# Changing a minibinder against a mycobacterial endo-beta-N-acetylglucosamidase-like protein

The target was the mannosyl-glycoprotein endo-beta-N-acetylglucosamidase-like domain-containing protein from Mycobacterium.

Target sequence: MSPLSSLGSLAPSQTNRRTAAVIPQPGGGNPLRGDFGALGKLTPDSTPGEVFAAVLAEAKARGYTLEEGLACAATMLQESSGNPRAVSSNGLWVGPFQQDTSYPGRSDPNTAIAEFFNRLDDKRASAGASSDIWKNIFWLQQRPGISTAEEAFSGGRQDYLTEIQSQLPRATQMYRDLSVVQERVRA

Starting binder sequence: SEELKEILKTSKEILYFLLDITYAIQEIIDPLEKLLKKYEEEGNNKEAIRRIKRLIKILEGAQKIVEKPEFKYVAINEEVEKLIKEEEANQ

Modelled complex:
Amino acid sequence: MSPLSSLGSLAPSQTNRRTAAVIPQPGGGNPLRGDFGALGKLTPDSTPGEVFAAVLAEAKARGYTLEEGLACAATMLQESSGNPRAVSSNGLWVGPFQQDTSYPGRSDPNTAIAEFFNRLDDKRASAGASSDIWKNIFWLQQRPGISTAEEAFSGGRQDYLTEIQSQLPRATQMYRDLSVVQERVRA
Amino acid sequence: SEELKEILKTSKEILYFLLDITYAIQEIIDPLEKLLKKYEEEGNNKEAIRRIKRLIKILEGAQKIVEKPEFKYVAINEEVEKLIKEEEANQ
């Protein structure tokens, strides 16, 4: 269970919710397509769309599938609604992924996003990994010292998993909106 | 040096222990916050609401006490890492 979902994100949740279909490819899911730029250009004044795009940019650079990238973005939406300046009400969790004090440089959204993916990759490469990206994200967002994704899930508040997954339609719509904008600019 | 690497390992373990306490306290706060929200939506039990808010503030105060040594060990970890990197660069 991640306490971050119950800290109440200070950023207002904005949903541009429309139904969107994600069609996985046989044998491993859809590639994460699109030009989202690169992580490194966020500021405290960046919009939720810019933060979202930076999350997808980093996921793509690391070879994530569309499904995996959207799971990470949905988690960011649950934690902060894309607010690069998000701080929990008690001040203990900071940034787009609501990171604790063990995350160096977490007040910089670029550093915070990079470190989220660094730690997620470490967990996914470890013997404790799940084949389910959502369980690995759940594990990452728990207190430190938990050895496996299954241990984190069995010992945690499973509602947190449902909460981050509930953002998937919103993340999917934001992804589609970015793709439409990119096509108009290129055209 | 191997000594600095062992110091760093122990120092990181201490930071993670302190964070375990912060997260454990949050496991108490979270259901209290949900209960508070429910009572506020249901209406007018001002005494229960007041007492739950006070409990949350006491628990948040405990987290703030633990936060102080967390930041000290963040600083210790950063300084020991810097020393290790300086040793390796001087080879």

Nothing here was measured in an experiment; all structures and binding outcomes were computed predictions.

## D to S at position 30

Changing D to S at position 30 probably left predicted binding about as tight as before. Neither residue at this site on the binder's first helix kept a steady contact with the target, so the lost charge apparently had little role. The starting design remained the parent, the best design so far and the basis for the next variant.

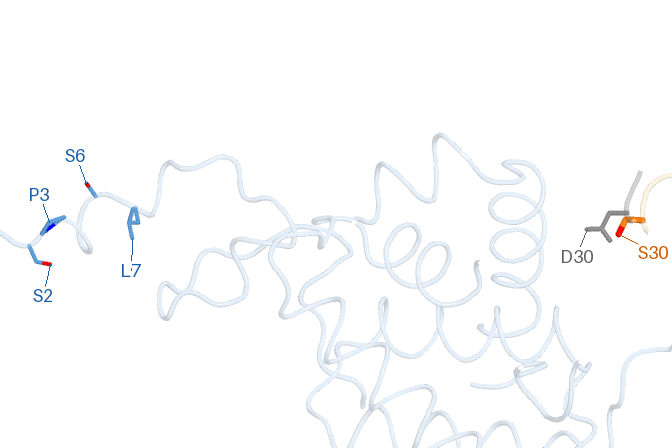
D to S at binder position 30, with the old side chain in gray, the new one in orange and target S2, P3, S6 and L7 in blue. Throughout, dashed lines are the polar contacts of just the one model drawn; a bond that most other predictions lack is treated as absent in the text.

## L to F at position 15

With L changed to F at position 15, the binder was predicted to outbind the parent. Leucine on the first helix had rested against target S102, whereas phenylalanine reached both T101 and S102. The larger ring may have covered this target loop better, outweighing the loss of a hydrogen bond from binder Y23 to target W93. F15 was carried forward.

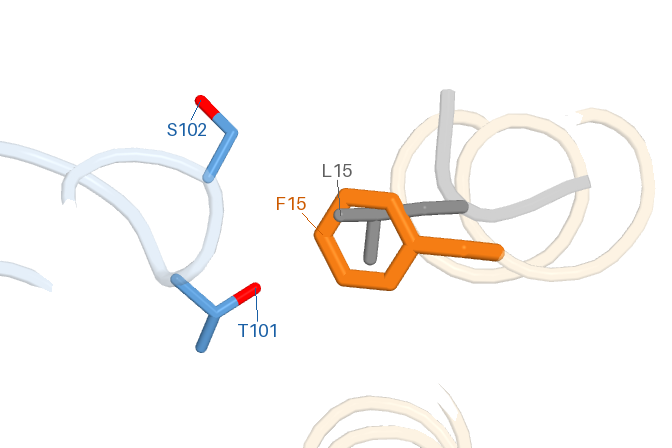
L to F at binder position 15, with target T101 and S102.

## Y to I at position 23

As I read the prediction, Y to I at position 23 was a loss for binding. The first-helix tyrosine had hydrogen-bonded to target D100 and packed against D100, R143 and P144. Isoleucine has neither ring nor hydroxyl, and the binder docked differently, putting I23 against target R33, Y175, R176 and S179. This suggested that tyrosine helped fix the binding site, and it was retained.

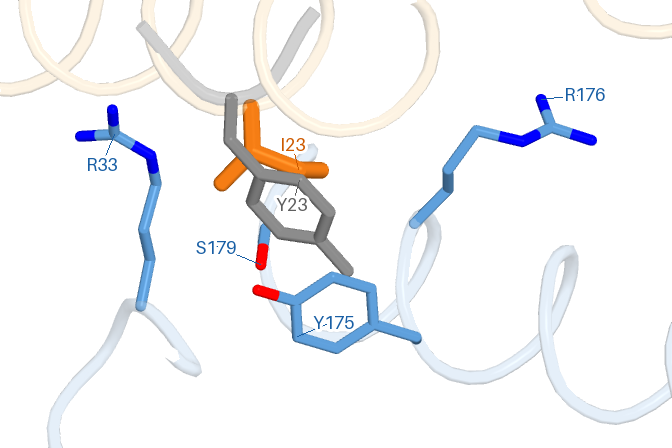
Y to I at binder position 23, with the old binder laid onto the new pose beside target R33, Y175, R176 and S179.

## Y to L at position 23, E to D at 27, E to V at 60 and Q to E at 63

After these four changes, the modelled interface was plausibly far less stable, and no reliable docking emerged. In the parent, besides the contacts of Y23, binder E27 had formed a salt bridge with target R143. On the second helix, E60 had touched target N90, and Q63 had hydrogen-bonded to it. With all of these altered together, no single change could be blamed, and none was kept.

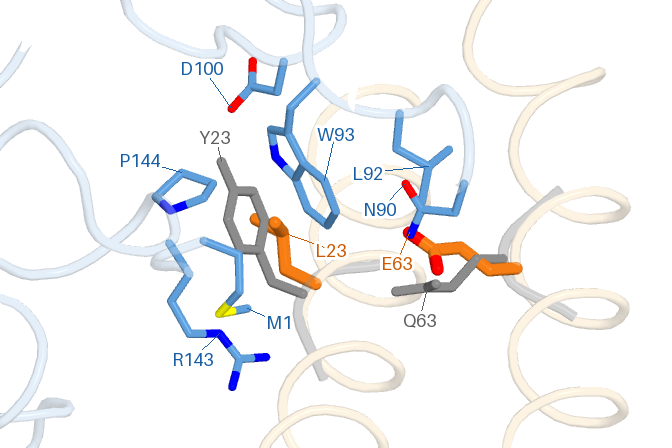
Y to L at binder position 23 and Q to E at 63, laid onto the parent's pose, with target N90, L92, W93, D100, R143 and P144.

## L to E at position 19

Changing L to E at position 19 pushed predicted binding sharply downward. Leucine on the first helix had lain against target D100 and P144, but the variant could not be placed with confidence. A carboxylate there would probably be repelled by D100 and pair poorly with the nonpolar proline ring. The parent stood.

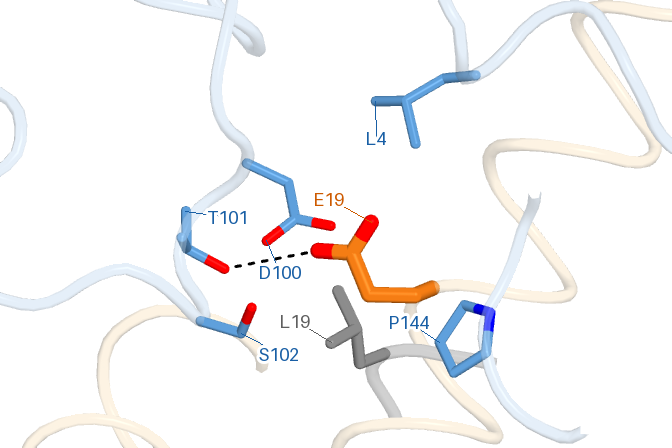
L to E at binder position 19, with target D100, T101, S102 and P144.

## L to A at position 19

The change from L to A at position 19 seemed to hurt predicted binding severely. Again there was no trustworthy complex. Since alanine carries no charge, repulsion could not explain both results at this position. More likely, the interface needed leucine's nonpolar bulk against target D100 and P144, and L19 stayed.

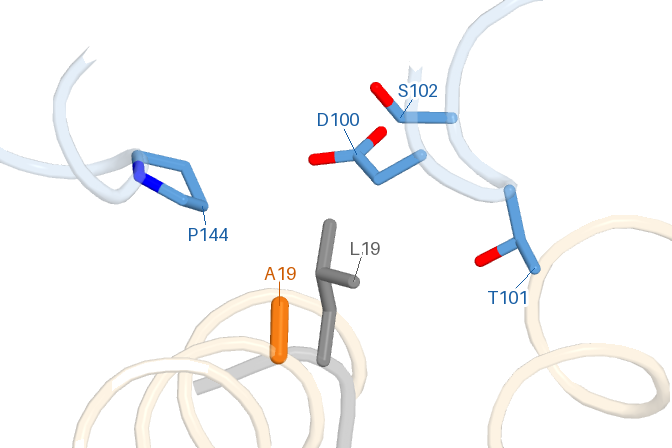
L to A at binder position 19, with target D100, T101, S102 and P144.

## E to Q at position 60

E to Q at position 60 probably left the binder holding the target about as tightly in the model. Glutamine touched target N90 just as glutamate had, so that contact did not appear to depend on a negative charge. The change was not adopted.

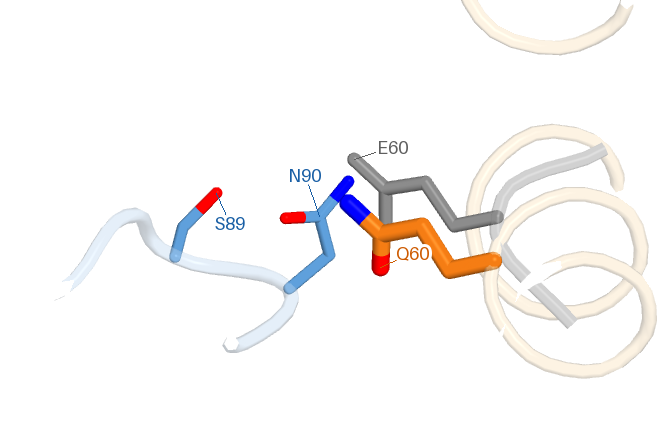
E to Q at binder position 60, with target S89 and N90.

## E to N at position 67

With E changed to N at position 67, the binder appeared to surpass the parent in computed binding. Both residues at this second-helix site packed against target L92, so the contacts alone did not explain the gain. A shorter, neutral side chain may be easier to hold beside a leucine than a carboxylate, which is costly to shield from water. N67 became part of the parent.

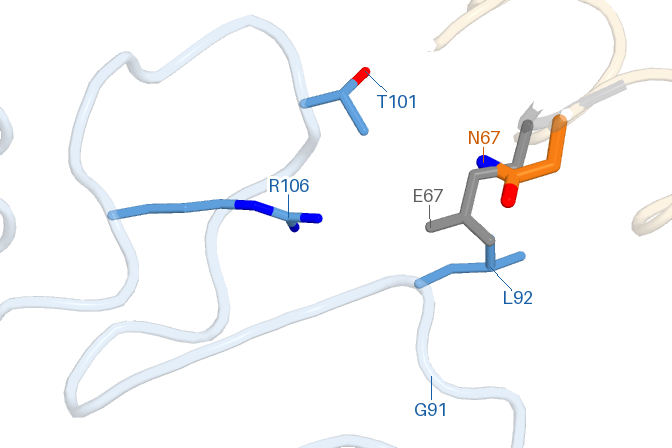
E to N at binder position 67, with target G91, L92, T101 and R106.

## F to N at position 15, L to Y at 19, D to E at 20 and Q to N at 63

In my reading, these changes together were a large loss for predicted binding, leaving no dependable docking. In the parent, F15 and L19 had covered target D100, T101, S102 and P144, D20 had paired with target R143, and Q63 had hydrogen-bonded to target N90. The earlier sensitivity of position 19 made it a suspect, but this variant did not isolate it. All four changes were dropped.

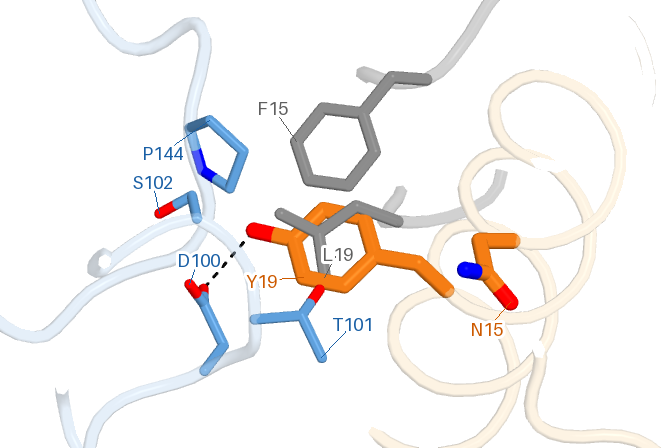
L to Y at binder position 19 and F to N at 15, with target D100, T101, S102 and P144.

## D to S at position 20

The predicted interface after D to S at position 20 was plausibly less stable. Aspartate on the first helix had held target R143 through a salt bridge and a backbone hydrogen bond, whereas serine only grazed target P144. Binder E27 also lost its salt bridge to R143, and binder E70 and F71 lost their hydrogen bond and packing, respectively, with target T101. Removing an acid beside the arginine apparently loosened the wider interface, and the parent kept D20.

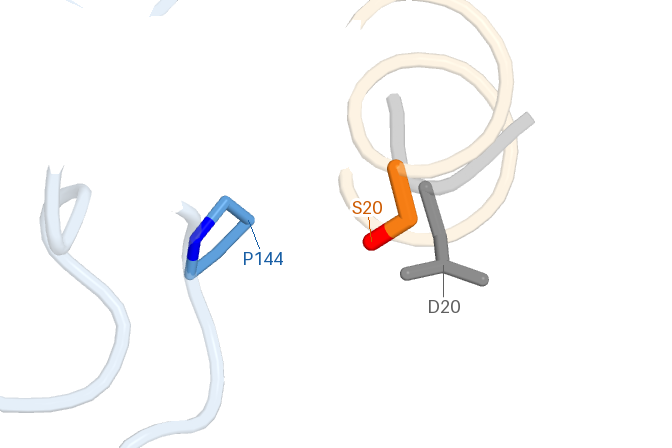
D to S at binder position 20, with the old binder laid onto the new pose beside target P144.

## Q to I at position 26

In short, Q to I at position 26 drove predicted binding far down. Glutamine on the first helix had lain against target W93, while the variant found no convincing placement. Although tryptophan is largely nonpolar, a more hydrophobic partner did not suit it here. Perhaps isoleucine, branched near the backbone, lacked the reach or polar tip of glutamine. Q26 was retained.

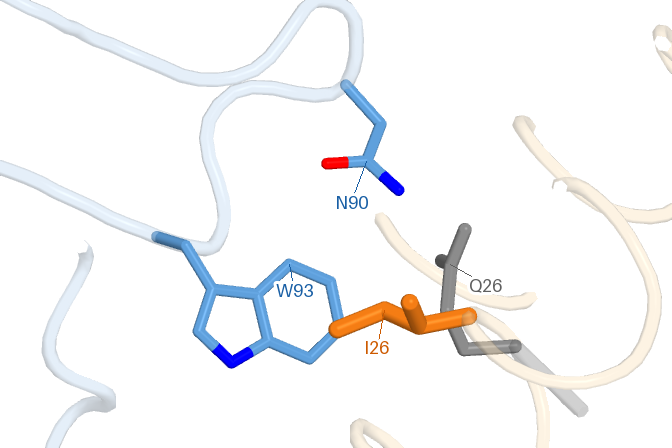
Q to I at binder position 26, laid onto the parent's pose, with target N90 and W93.

## F to L at position 71

The change from F to L at position 71 seemed to help predicted binding. Phenylalanine on the second helix had packed against target T101, whereas leucine scarcely reached it, and the binder shifted on the target. Less contact did not itself explain a gain, though the smaller side chain may have let the rest of the interface settle. L71 was carried forward.

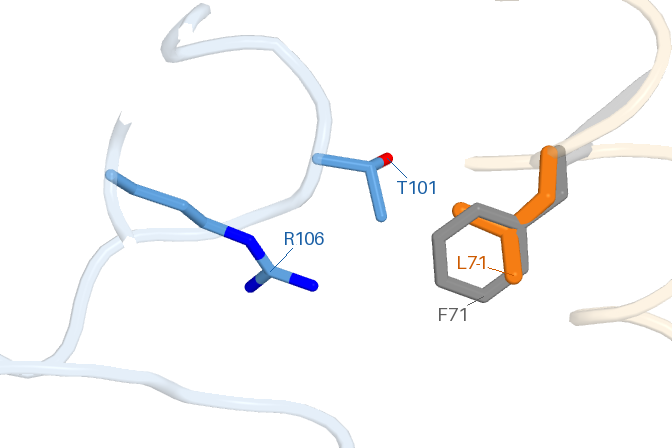
F to L at binder position 71, with target T101 and R106.

## E to H at position 60

Most likely, E to H at position 60 left the predicted affinity about where it was. In the current parent, E60 had no lasting target contact. Histidine touched target N90 and the pose shifted, without evident benefit. As with glutamine, the position appeared tolerant of a polar replacement, and the parent was unchanged.

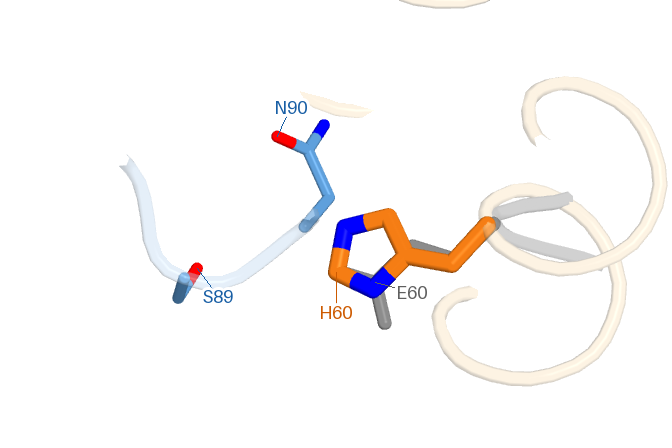
E to H at binder position 60, with the old binder laid onto the new pose beside target S89 and N90.

## F to W at position 15

With F changed to W at position 15, the binder was predicted to fall far short of the parent. Tryptophan still lay against target S102 but traded packing on T101 for a hydrogen bond. The binder moved, and its Y16 left S102 and hydrogen-bonded to the backbone of target P144. The larger ring may have been too bulky for this loop, at a cost that new hydrogen bonds did not repay. F15 stayed.

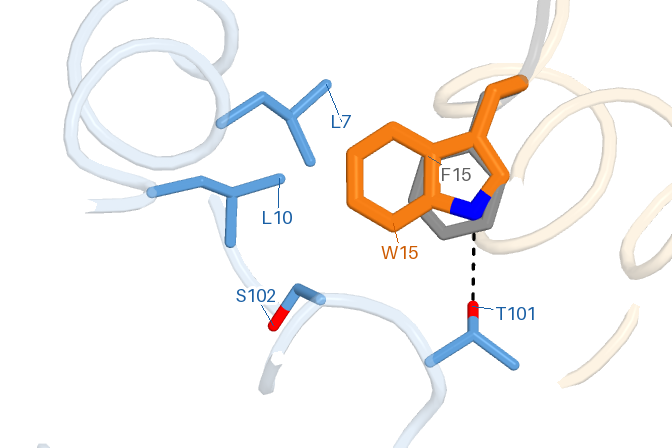
F to W at binder position 15, with the old binder laid onto the new pose beside target L7, L10, T101 and S102.

## E to H at position 70

After E to H at position 70, the computed interface was plausibly much less stable. Both residues on the second helix packed against and hydrogen-bonded to target T101, so local contacts did not explain the loss. The pose shifted, however: binder T22 met target L92, and binder D20 lost its backbone hydrogen bond to target R143. That rearrangement may have been the cost, and E70 was kept.

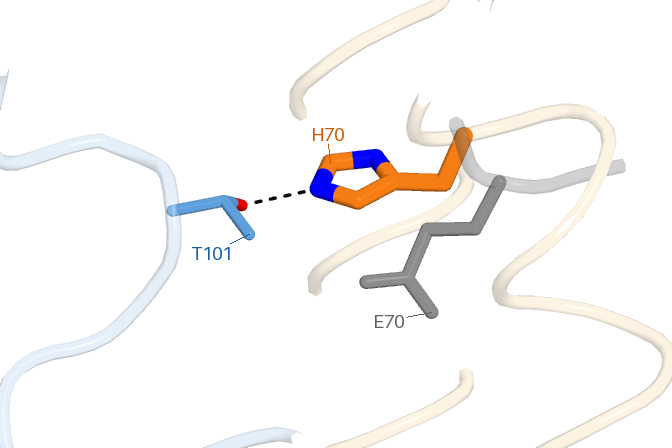
E to H at binder position 70, with target T101.

## Q to M at position 63

Basically, Q to M at position 63 pushed expected binding downward. Methionine preserved the packing against target L92 but lost the hydrogen bond to target N90. Because the two side chains are similar in length, the result pointed to the value of glutamine's amide. The change was discarded.

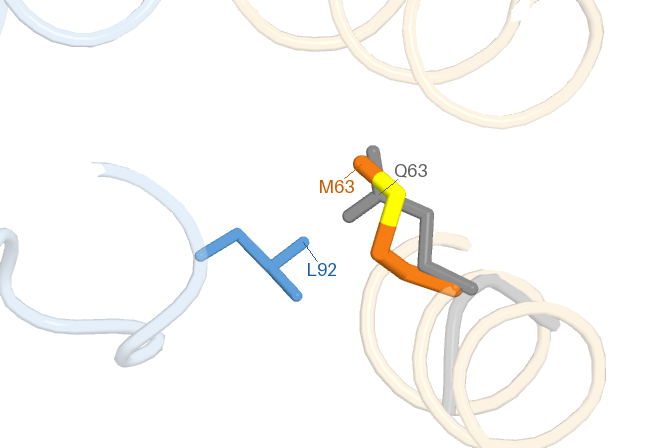
Q to M at binder position 63, with the old binder laid onto the new pose beside target L92.

## Y to P at position 16, E to F at 60, N to D at 67 and E to D at 70

This set of changes seemed to damage predicted binding badly, and no credible complex formed in the model. Binder Y16 had lain against target S102 and P144, N67 against target L92, and E70 against target T101, while E60 had no regular partner. Proline may have distorted the first helix, and the aspartates restored a charge at 67 and shortened the reach at 70. These effects could not be separated, and the parent stood.

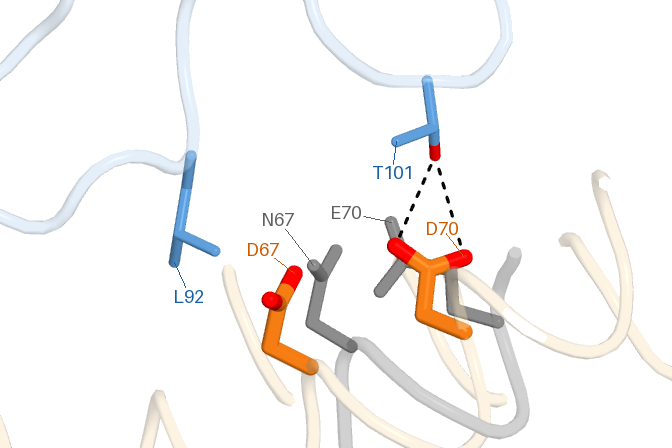
E to D at binder position 70 and N to D at 67, with target L92 and T101.

## T to S at position 10, E to K at 13, D to S at 20 and A to D at 24

Together, these first-helix changes probably left the modelled binder holding the target more tightly. Positions 10 and 13 made no steady target contact before or after. S20 gave up the salt bridge to target R143 but kept the backbone hydrogen bond, while D24 formed a salt bridge with that arginine, which alanine had only brushed. Binder K34 lost its salt bridge to target D159.

Serine at position 20 had been unfavorable alone in an earlier parent, so D24 plausibly replaced the missing charge, although no variant isolated it. All four changes were kept.

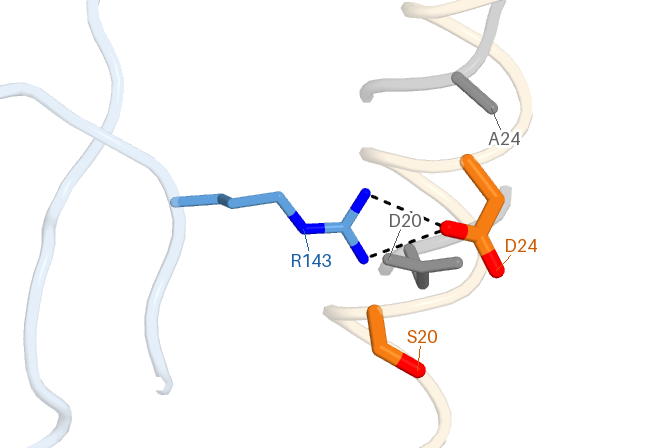
D to S at binder position 20 and A to D at 24, with target R143.

## The resulting design

That last variant was the best overall and was predicted to bind far better than the start, with a confidently modelled interface. It carried S10, K13, F15, S20, D24, N67 and L71 as its new residues.

Final binder sequence: SEELKEILKSSKKIFYFLLSITYDIQEIIDPLEKLLKKYEEEGNNKEAIRRIKRLIKILEGAQKIVNKPELKYVAINEEVEKLIKEEEANQ

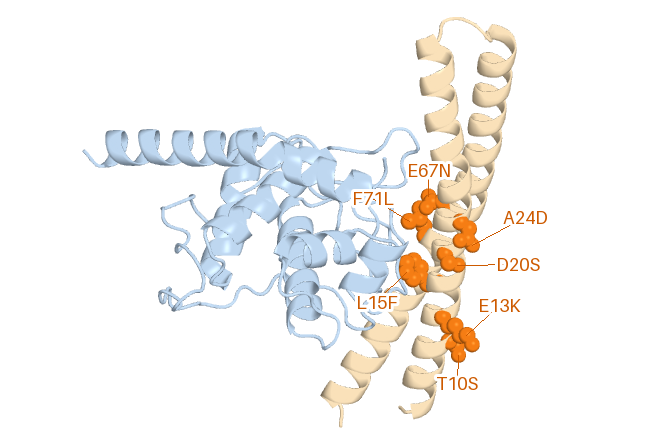
The whole final complex, with the target in pale blue, the binder in pale orange and side chains that differ from the start as orange spheres.

## What this target wanted from a binder

The predictions favored two helices laid against the target's loops. On the first, they favored well-sized packing residues: phenylalanine at 15 against target T101 and S102, leucine at 19 against D100 and P144, and tyrosine at 23, which also hydrogen-bonded to W93 and D100. Binder Y16 added packing but was never changed alone. Target R143 appeared to want acidic partners, supplied by binder E27 and an aspartate at 20 or, in the best design, 24.

Around target N90, L92 and W93, the predictions favored neutral amides, namely binder Q26, Q63 and N67. Near target T101, they favored glutamate at 70 and leucine over phenylalanine at 71. Binder positions 30 and 60 tolerated the polar replacements tried.

The predictions argued against shrinking or charging L19, replacing Y23 with an aliphatic residue, enlarging F15 to tryptophan and putting histidine at 70. They also disfavored hydrophobic replacements for Q26 and Q63, and removing an acid beside target R143 without supplying another.